The target is the protein component of ribonuclease P from Oceanospirillaceae, with the sequence: MTMHSYPRELRLLTGGDFQKVFDAVEIKVPDQRILILSRANGLDHPRIGFIISKKNIRRAVKRNLVRRIMRESFRLNQDKLPAHDMIIMVRKGAGEIGSDDLHRLAKKCWSRLNKKVNQVHSAK

The starting design is a helical minibinder of 91 residues: NFNLSPEEKKLAIAVLEEALEGLDDAKEWLRERLEELKEEGGNEDEEEAVQAMIDSLEDESSDLFDIIFELRFGPDAIVSEALEEAREELQ

Predicted starting complex, target first:
């Protein structure tokens, strides 16, 4: 096993990649500071993309920090995540919480995502 | 702030998607340039500058995606469903 690398195939890279998720959102994981939208992707691994706008976090330094922390959390947890394409939409206030709190928020959200995916699969 | 008709929303989204395609192309070109600089070695300052350009284009893409999200879902559809599910989880 690679040491939880983050190659291109784990990423939503293009507008088309994001639009495919928007077209058919299956799972939503809401929080005050982030929203995760996801759908099954038919692959054997998750993929992640970020929407971190200037409207929600004005300073580029803070946007970069939030992106890196969320990316790192995804990278470390990828083996535990479902084969879904996920969009992480960052809300106001995410740039103002500490790094440790953001890491905890990410782990909570991964757990909630897994729970919801399992519930959908179990119901069918 | 102005309410758009369904046709106006569809047109606005198409325009934003075209702009996103341009940003996608620019980002890919810069990613290829970054890989070249890393392979050559000794280009740490140039690598940092190219990475900053990529980050700036990612920011621009995010701004367009926020607008597309609002046009597609607004304040009432998917946000309301997400809030309903969150409320159910708290009981």
């Amino acid at each position: 096993m690679t040491m939880h690398s983050y190659p291109r195939e784990l990423r939503l890279l293009t507008g088309g990649d994001f639009q495919k998720v928007f077209d058919a959102v299956e799972i939503k994981v809401p929080d005050q500071r982030i929203l995760i939208l996801s759908r099954a992707n038919g692959l054997d691994h998750p993929r992640i993309g970020f929407i971190i706008s200037k409207k929600n976090i004005r300073r580029a330094v803070k946007r970069n920090l939030v992106r890196r922390i969320m990316r790192e959390s995804f990278r470390l947890n990828q083996d535990k995540l479902p084969a879904h394409d996920m969009i992480i939409m960052v809300r106001k206030g995410a740039g103002e919480i500490g790094s440790d709190d953001l890491h905890r928020l990410a782990k909570k959200c991964w757990s909630r995502l897994n729970k919801k995916v399992n519930q959908v699969h179990s119901a069918k | 702030n102005f309410n758009l008709s369904p046709e106006e929303k569809k047109l606005a989204i198409a325009v934003l998607e075209e702009a996103l395609e341009g940003l996608d192309d620019a980002k890919e070109w810069l990613r290829e340039r970054l890989e070249e600089l890393k392979e050559e070695g000794g280009n740490e300052d140039e690598e940092e500058a190219v990475q900053a350009m990529i980050d700036s284009l990612e920011d621009e893409s995010s701004d367009l995606f926020d607008i597309i999200f609002e046009l597609r879902f607004g304040p009432d559809a998917i946000v309301s469903e997400a809030l309903e599910e969150a409320r159910e989880e708290l009981q």

The site centers on a nonpolar patch formed by target Phe18, Phe22, Leu35, Leu37, Ile51 and Met89, which the binder's second helix covers with Phe65, Ile68, Phe69 and Phe73. Around it lies a largely basic rim, including target Arg8, Lys28, Lys54, Arg63 and Arg67, met by acidic residues from all three binder helices. All structures and binding effects described here are computed predictions, not experimental observations.

## Variant 1: A52I, F65N, R72K

Together, A52I, F65N and R72K are expected to reduce affinity sharply relative to the starting design. No reliable binding mode emerges, so only the old contacts can be interpreted. Binder Phe65 rests against target Gly15, Phe18 and Ile51, a surface probably ill suited to polar asparagine. Binder Arg72 hydrogen-bonds to target Gln19 and pairs with Asp23, which lysine may not manage simultaneously. Binder Ala52 makes no lasting contact.

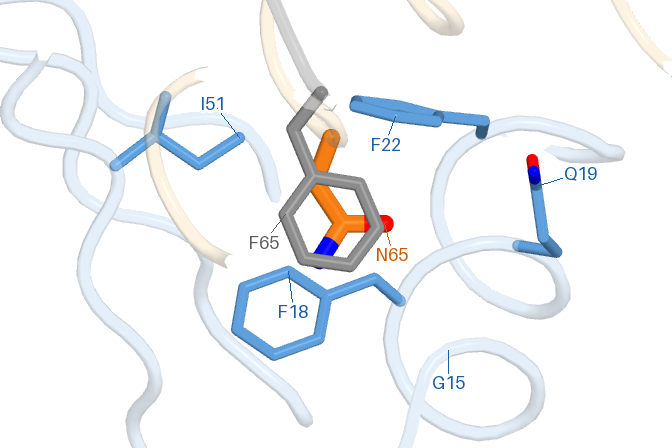
F65N overlaid on the earlier pose near target Phe18 and Ile51, with the old side chain gray, the new one orange and target residues blue. In every panel, a dashed line is a polar contact in that particular model; a bond that most other predictions lack is treated as absent in the text.

## Variant 2: S5T, P75E

The calculation favors S5T with P75E, and this variant becomes the best design so far. In the binder's third helix, Pro75 has no stable partner, whereas Glu75 forms a salt bridge with target Arg91. Binder loop position 5 stays off the target, making the new charge pair the likelier explanation, although neither swap is tested alone.

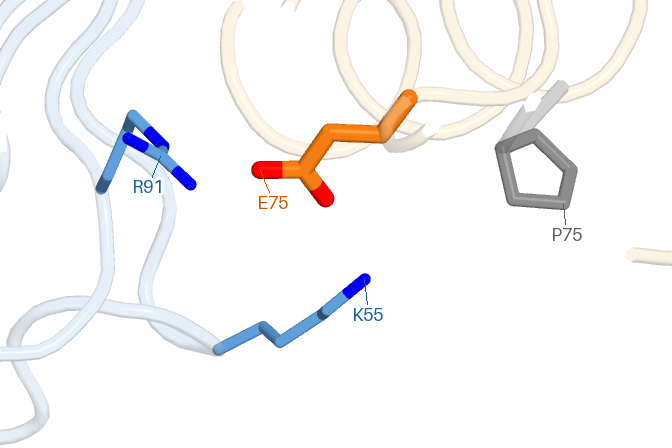
P75E near target Lys55 and Arg91, with the old binder overlaid on the new pose.

## Variant 3: D66A, R72D

D66A with R72D is strongly disfavored, and the binder cannot be placed with confidence. Beforehand, binder Asp66 hydrogen-bonds to target Ser53 and pairs with Lys55, which an alanine side chain cannot do. R72D would turn the salt bridge with target Asp23 into a meeting of negative charges, a plausible but unisolated cause.

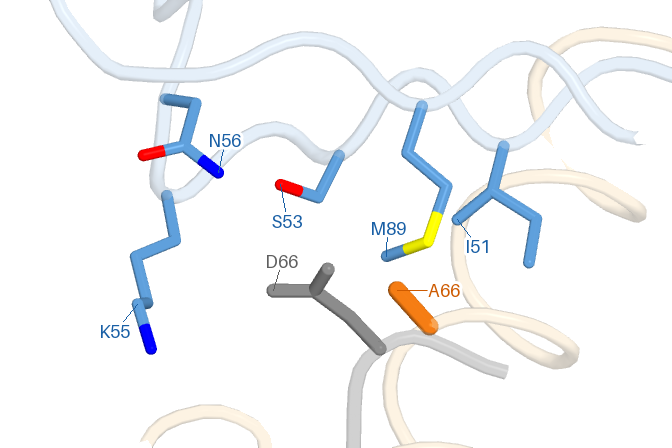
D66A beside target Ser53, Lys55 and Asn56.

## Variant 4: K38L, D63L

A large loss of affinity is predicted for K38L with D63L, which yields no dependable complex. Binder Lys38, in the first helix, does not engage the target. Binder Asp63, in the second, holds target Lys54 through both a salt bridge and a hydrogen bond to its backbone. Leucine can supply neither, which may explain the loss.

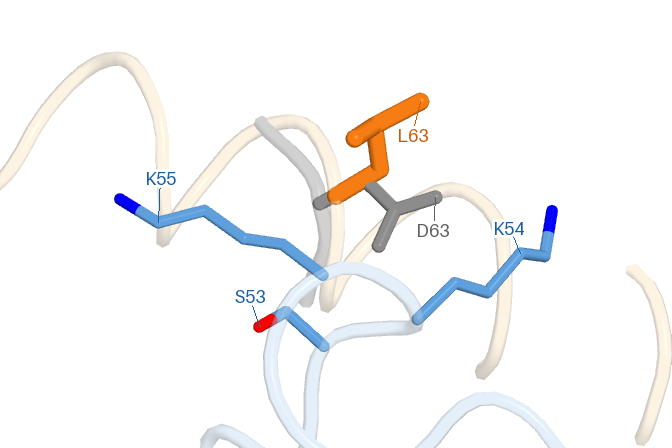
D63L overlaid on the earlier pose, beside target Ser53, Lys54 and Lys55.

## Variant 5: S62L, F65T

The swaps S62L and F65T are heavily disfavored, leaving the binding mode uncertain. Binder Ser62 fits against target Ile51 and Ile52 and hydrogen-bonds to the latter's backbone; leucine lacks the hydroxyl and may be too bulky. Threonine at binder position 65 would probably cover less of target Phe18 and Ile51.

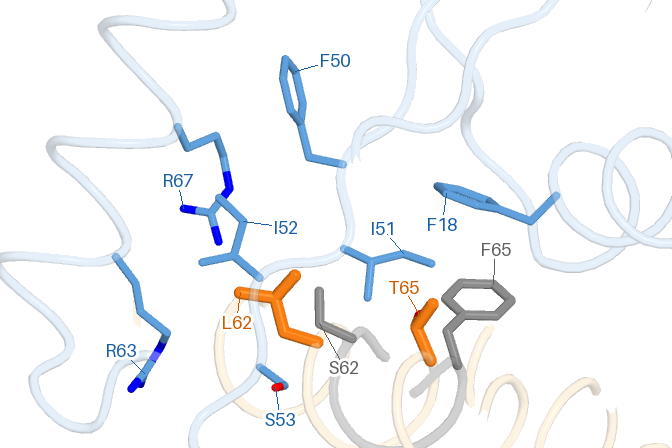
S62L and F65T with target Phe18, Ile51 and Ile52.

## Variant 6: D63S, R72S

Combining D63S and R72S is expected to reduce affinity greatly, and no convincing placement results. Serine is polar but short and neutral, so it cannot preserve the salt bridges to target Lys54 and Asp23. Polarity alone seems insufficient at one or both positions.

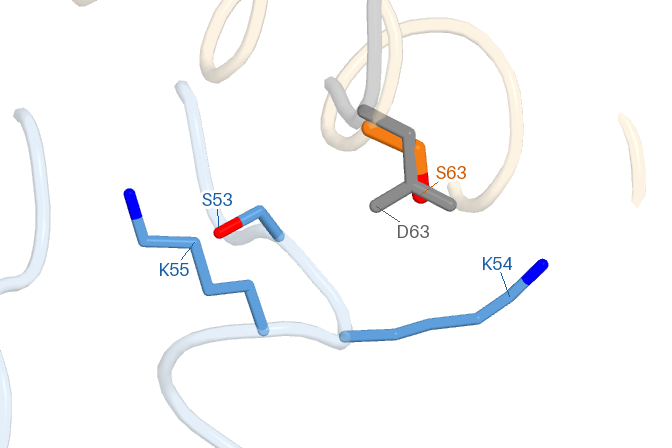
D63S near target Lys54 and its neighbors, overlaid on the earlier pose.

## Variant 7: F69W, A82Y

The calculation strongly disfavors F69W with A82Y and settles on no trustworthy complex. Binder Phe69 sits among target Phe22, Leu35, Leu37 and Met89, while Ala82, in the third helix, lies against target Lys28 and Pro30. Enlarging both may crowd surfaces that already meet.

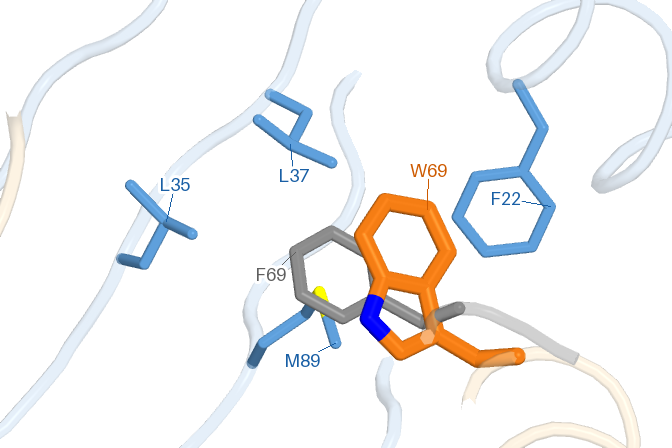
F69W among target Phe22, Leu35, Leu37 and Met89.

## Variant 8: E47T, D66T

With E47T and D66T, predicted affinity falls steeply. Binder position 47 remains out of contact, but Thr66 trades the polar links to target Ser53 and Lys55 for a hydrogen bond to the target Ile52 backbone. The binder shifts, gaining links to target Arg11 and Asn64 while its first helix loses packing against target Thr14 and Gln19. Threonine's branching, often awkward in helices, could contribute at either position.

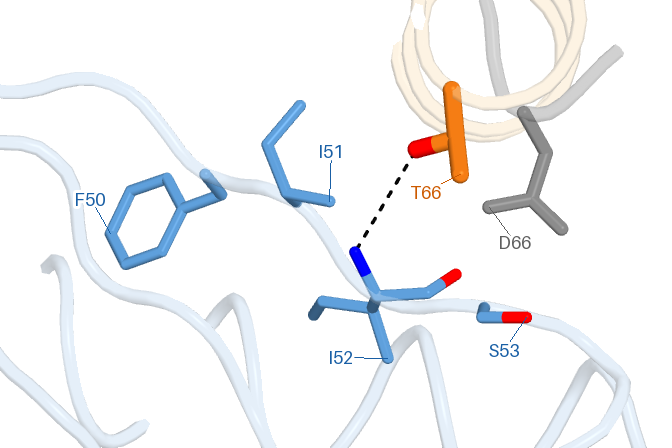
D66T near target Ile52 and Ser53, with the old binder overlaid on the new pose.

## Variant 9: D63Y, F69M, E89L

D63Y, F69M and E89L together are strongly disfavored, and their new contacts cannot be reliably assigned. Tyrosine removes the charge that pairs with target Lys54, while methionine replaces a rigid ring on the nonpolar patch with a flexible chain. Binder Glu89 only grazes target Lys116 and Gln119. Losing binder Asp63 is a recurring suspect.

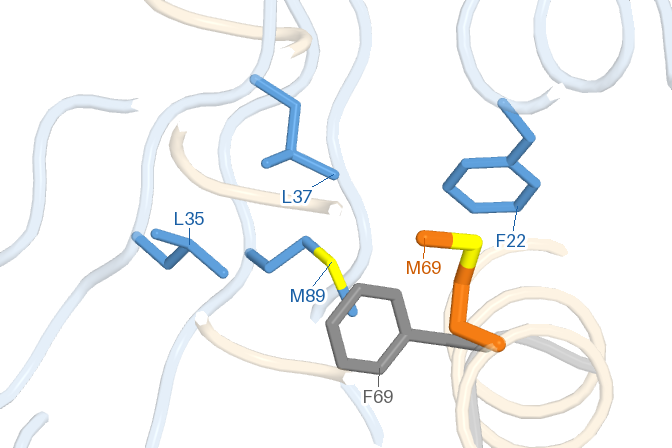
F69M overlaid on the earlier pose, with target Phe22, Leu35, Leu37 and Met89.

## Variant 10: E17K, F65L, D66A

The set E17K, F65L and D66A is expected to enhance affinity and is carried forward. Binder Lys17, in the first helix, still touches target Gln19 but without the hydrogen bond. Binder Leu65 retains packing against target Phe18 and Ile51, while Ala66 gives up its polar links and merely brushes target Ile51 and Ser53.

These mostly diminished contacts do not explain the gain. Alanine may stabilize the helix or avoid the cost of partly burying a charge. Binder Asp66 is evidently dispensable here, which points toward R72D as the difficulty in variant 3.

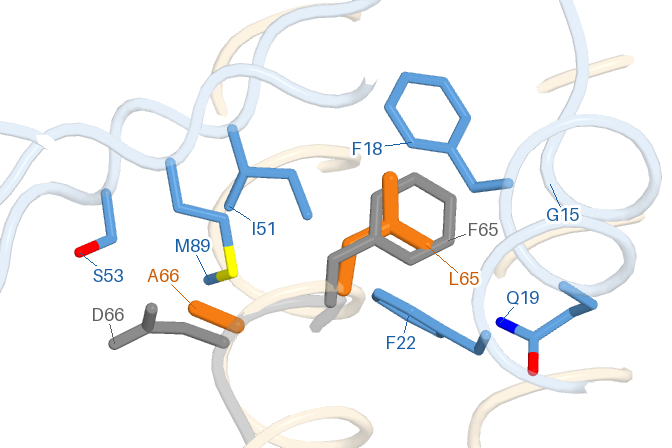
F65L and D66A with target Phe18, Ile51 and Ser53.

## Variant 11: K17Q, E89Q

K17Q and E89Q leave predicted affinity essentially unchanged and are not adopted. Binder Gln17 regains a hydrogen bond to target Gln19, while Gln89 loses contact with target Lys116 and skims Gln119. Either these peripheral changes matter little or they cancel.

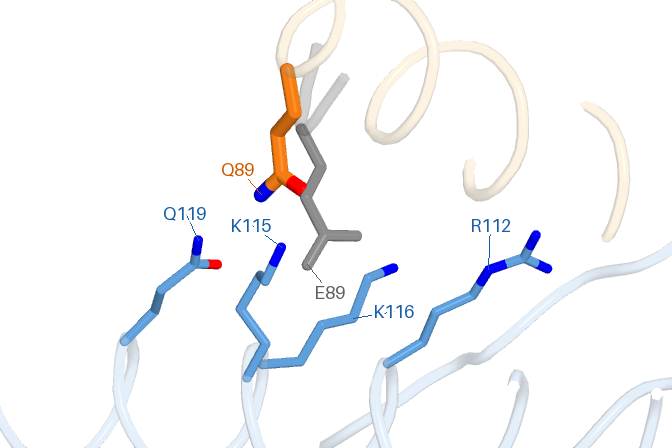
E89Q near target Arg112, Lys115, Lys116 and Gln119.

## Variant 12: E28K, D63A, E85K

The calculation disfavors E28K, D63A and E85K. The original acids, one in each binder helix, pair respectively with target Arg8, with Lys54, and with Lys28 and Lys116. None of the replacements maintains a target contact, consistent with a basic rim that prefers acidic partners.

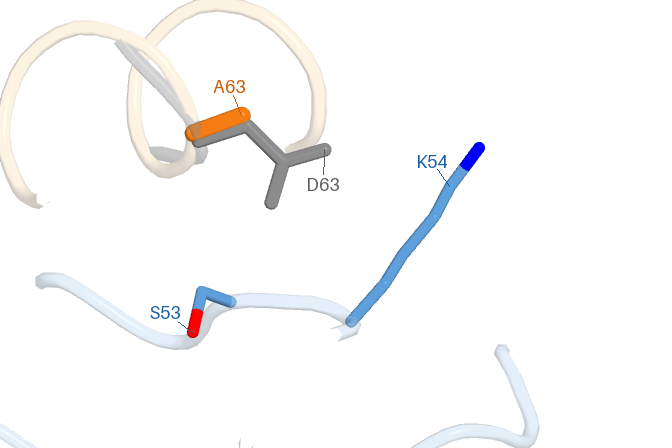
D63A beside target Ser53 and Lys54.

## Variant 13: L20Q, D24E, S62N

Much weaker binding is predicted for L20Q, D24E and S62N. Binder Gln20 hydrogen-bonds to the backbone of target Leu13 and Gly15, where leucine made only slight contact, but Glu24 loses aspartate's bond to that same Gly15. Binder Asn62 bonds to the backbone of target Phe50 and Ile52, yet both it and binder Leu65 stop packing against target Ile51. New hydrogen bonds apparently do not compensate for a poorer fit.

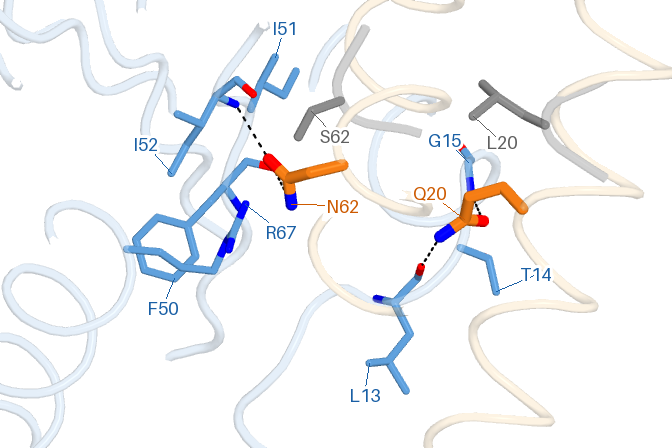
S62N and L20Q with target Leu13, Gly15, Phe50 and Ile52.

## Variant 14: D24L, E75Y

D24L with E75Y is expected to reduce affinity substantially. Binder Leu24 still touches target Thr14 but loses the hydrogen bond to Gly15. Binder Tyr75 exchanges the salt bridge with target Arg91 for packing against Ile51 and Met89. The binder moves, and its Ile68 leaves target Phe22, suggesting that one or both acids help hold its position.

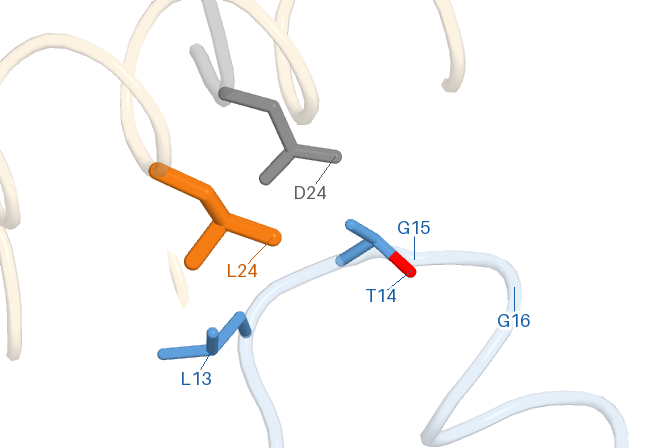
D24L beside target Leu13, Thr14, Gly15 and Gly16.

## Variant 15: L65Y, E81A

The pair L65Y and E81A is heavily disfavored. Binder Tyr65 keeps contact with target Phe18 and Ile51 and adds a hydrogen bond to the Gly15 backbone, while Ala81 touches target Lys28 without the former salt bridge. Elsewhere, binder Arg72 loses its bond to target Gln19, and the third helix loses some packing against target Lys28 and Arg91. Either the added bulk or the missing charge could be responsible.

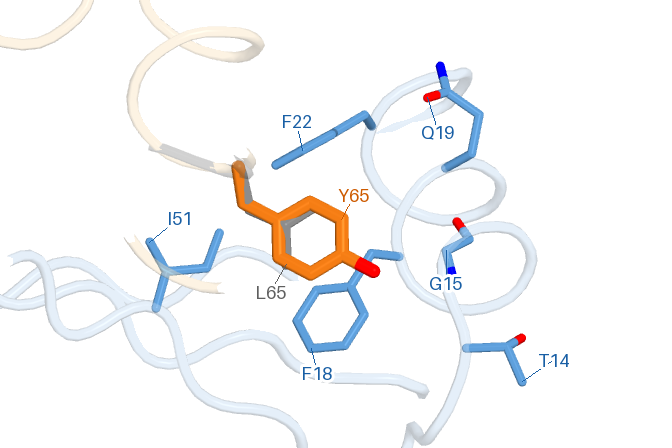
L65Y with target Gly15, Phe18, Gln19 and Ile51.

## Variant 16: F69L, L83E

F69L with L83E is favored by the calculation and becomes the best design so far. Binder Leu69 keeps contact with target Phe22 and Met89, though no longer with Leu37. Binder Glu83 preserves leucine's packing against target Pro30 and adds a salt bridge to Arg91, while binder Glu75 now engages target Lys55 and Asn56. The gain may reflect this broader pairing with the rim, although the smaller residue at 69 could also help.

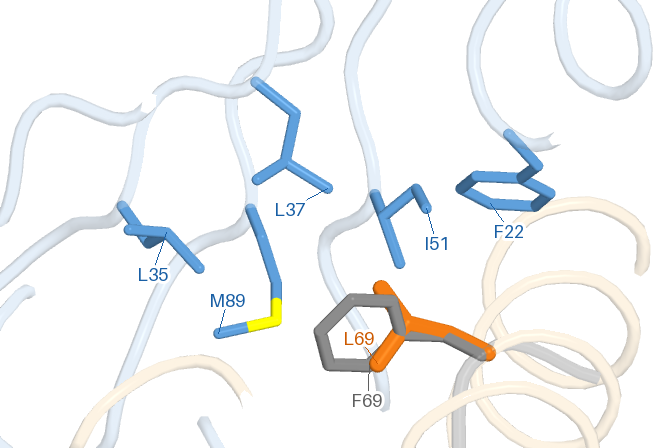
F69L with target Phe22, Leu37 and Met89.

## Variant 17: R31K, E58D, F73L

Affinity is expected to drop with R31K, E58D and F73L. Binder Lys31 avoids arginine's close approach to the like-charged target Arg8, Asp58 remains marginal beside target Arg67, and Leu73 still meets target Phe22. These local contacts explain little. Farther away, the binder loses the links from Glu75 to target Asn56 and from Glu83 to target Arg91, so the cost may be indirect.

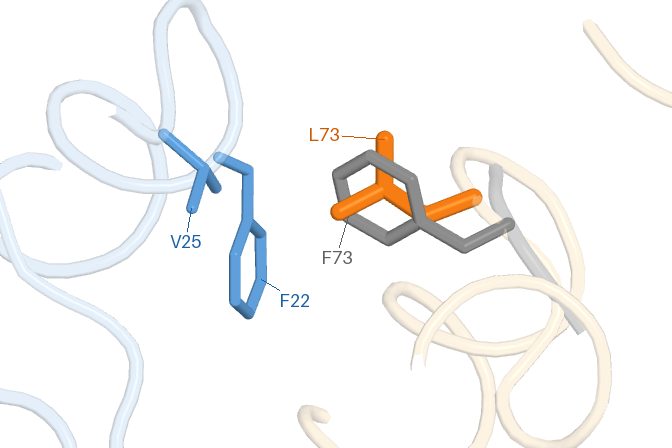
F73L beside target Phe22 and Val25.

## Variant 18: L69W, E89Y

The calculation disfavors L69W with E89Y. Binder Trp69 reaches target Leu37 as well as Phe22 and Met89, whereas Tyr89 forfeits a salt bridge to target Lys116. The binder shifts, its Glu81 pairing with target Arg91 and its Glu75 leaving target Lys55 and Asn56. As in variant 7, tryptophan may be too large, though it is again accompanied by another swap.

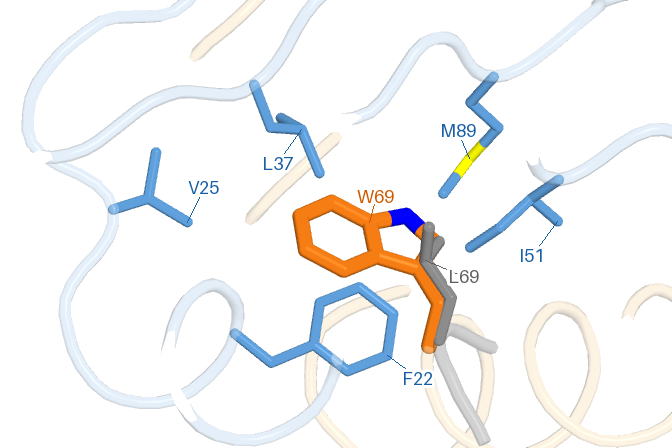
L69W among target Phe22, Leu37 and Met89.

## What the target asks of a binder

The overall best is variant 16, which carries S5T, E17K, F65L, D66A, F69L, P75E and L83E. It is strongly favored over the starting design, and its interface is predicted with confidence.

Its sequence is: NFNLTPEEKKLAIAVLKEALEGLDDAKEWLRERLEELKEEGGNEDEEEAVQAMIDSLEDESSDLLAIILELRFGEDAIVSEAEEEAREELQ

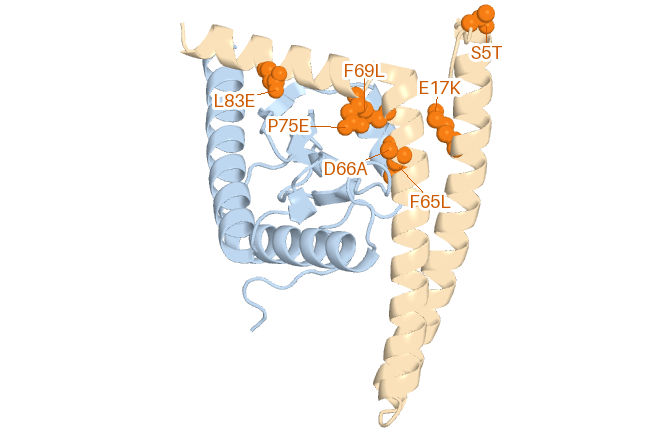
The final complex, with the target pale blue, the binder pale orange and side chains that differ from the start as orange spheres.

Because every variant combines swaps, preferences at single positions remain inferences. At the center, the predictions favor nonpolar side chains on the binder's second helix: Leu65 against target Phe18 and Ile51, and Ile68, Leu69 and Phe73 around target Phe22. Leucine suffices at 65 and 69, as does alanine at 66. Short polar residues appear to position the binder, with Asp24 and Ser62 bonding to the target backbone at Gly15 and at Phe50 and Ile52, respectively.

Around this center, the predictions favor complementary charge. Binder Asp63 pairs with target Lys54, Glu28 with target Arg8, Glu75 with target Lys55, Glu83 with target Arg91, and Glu81 and Glu85 with target Lys28, while binder Arg72 answers the acidic target Asp23. They disfavor designs that strip these charges, enlarge binder residues 24 or 62, place a polar group at 65, or introduce tryptophan at 69.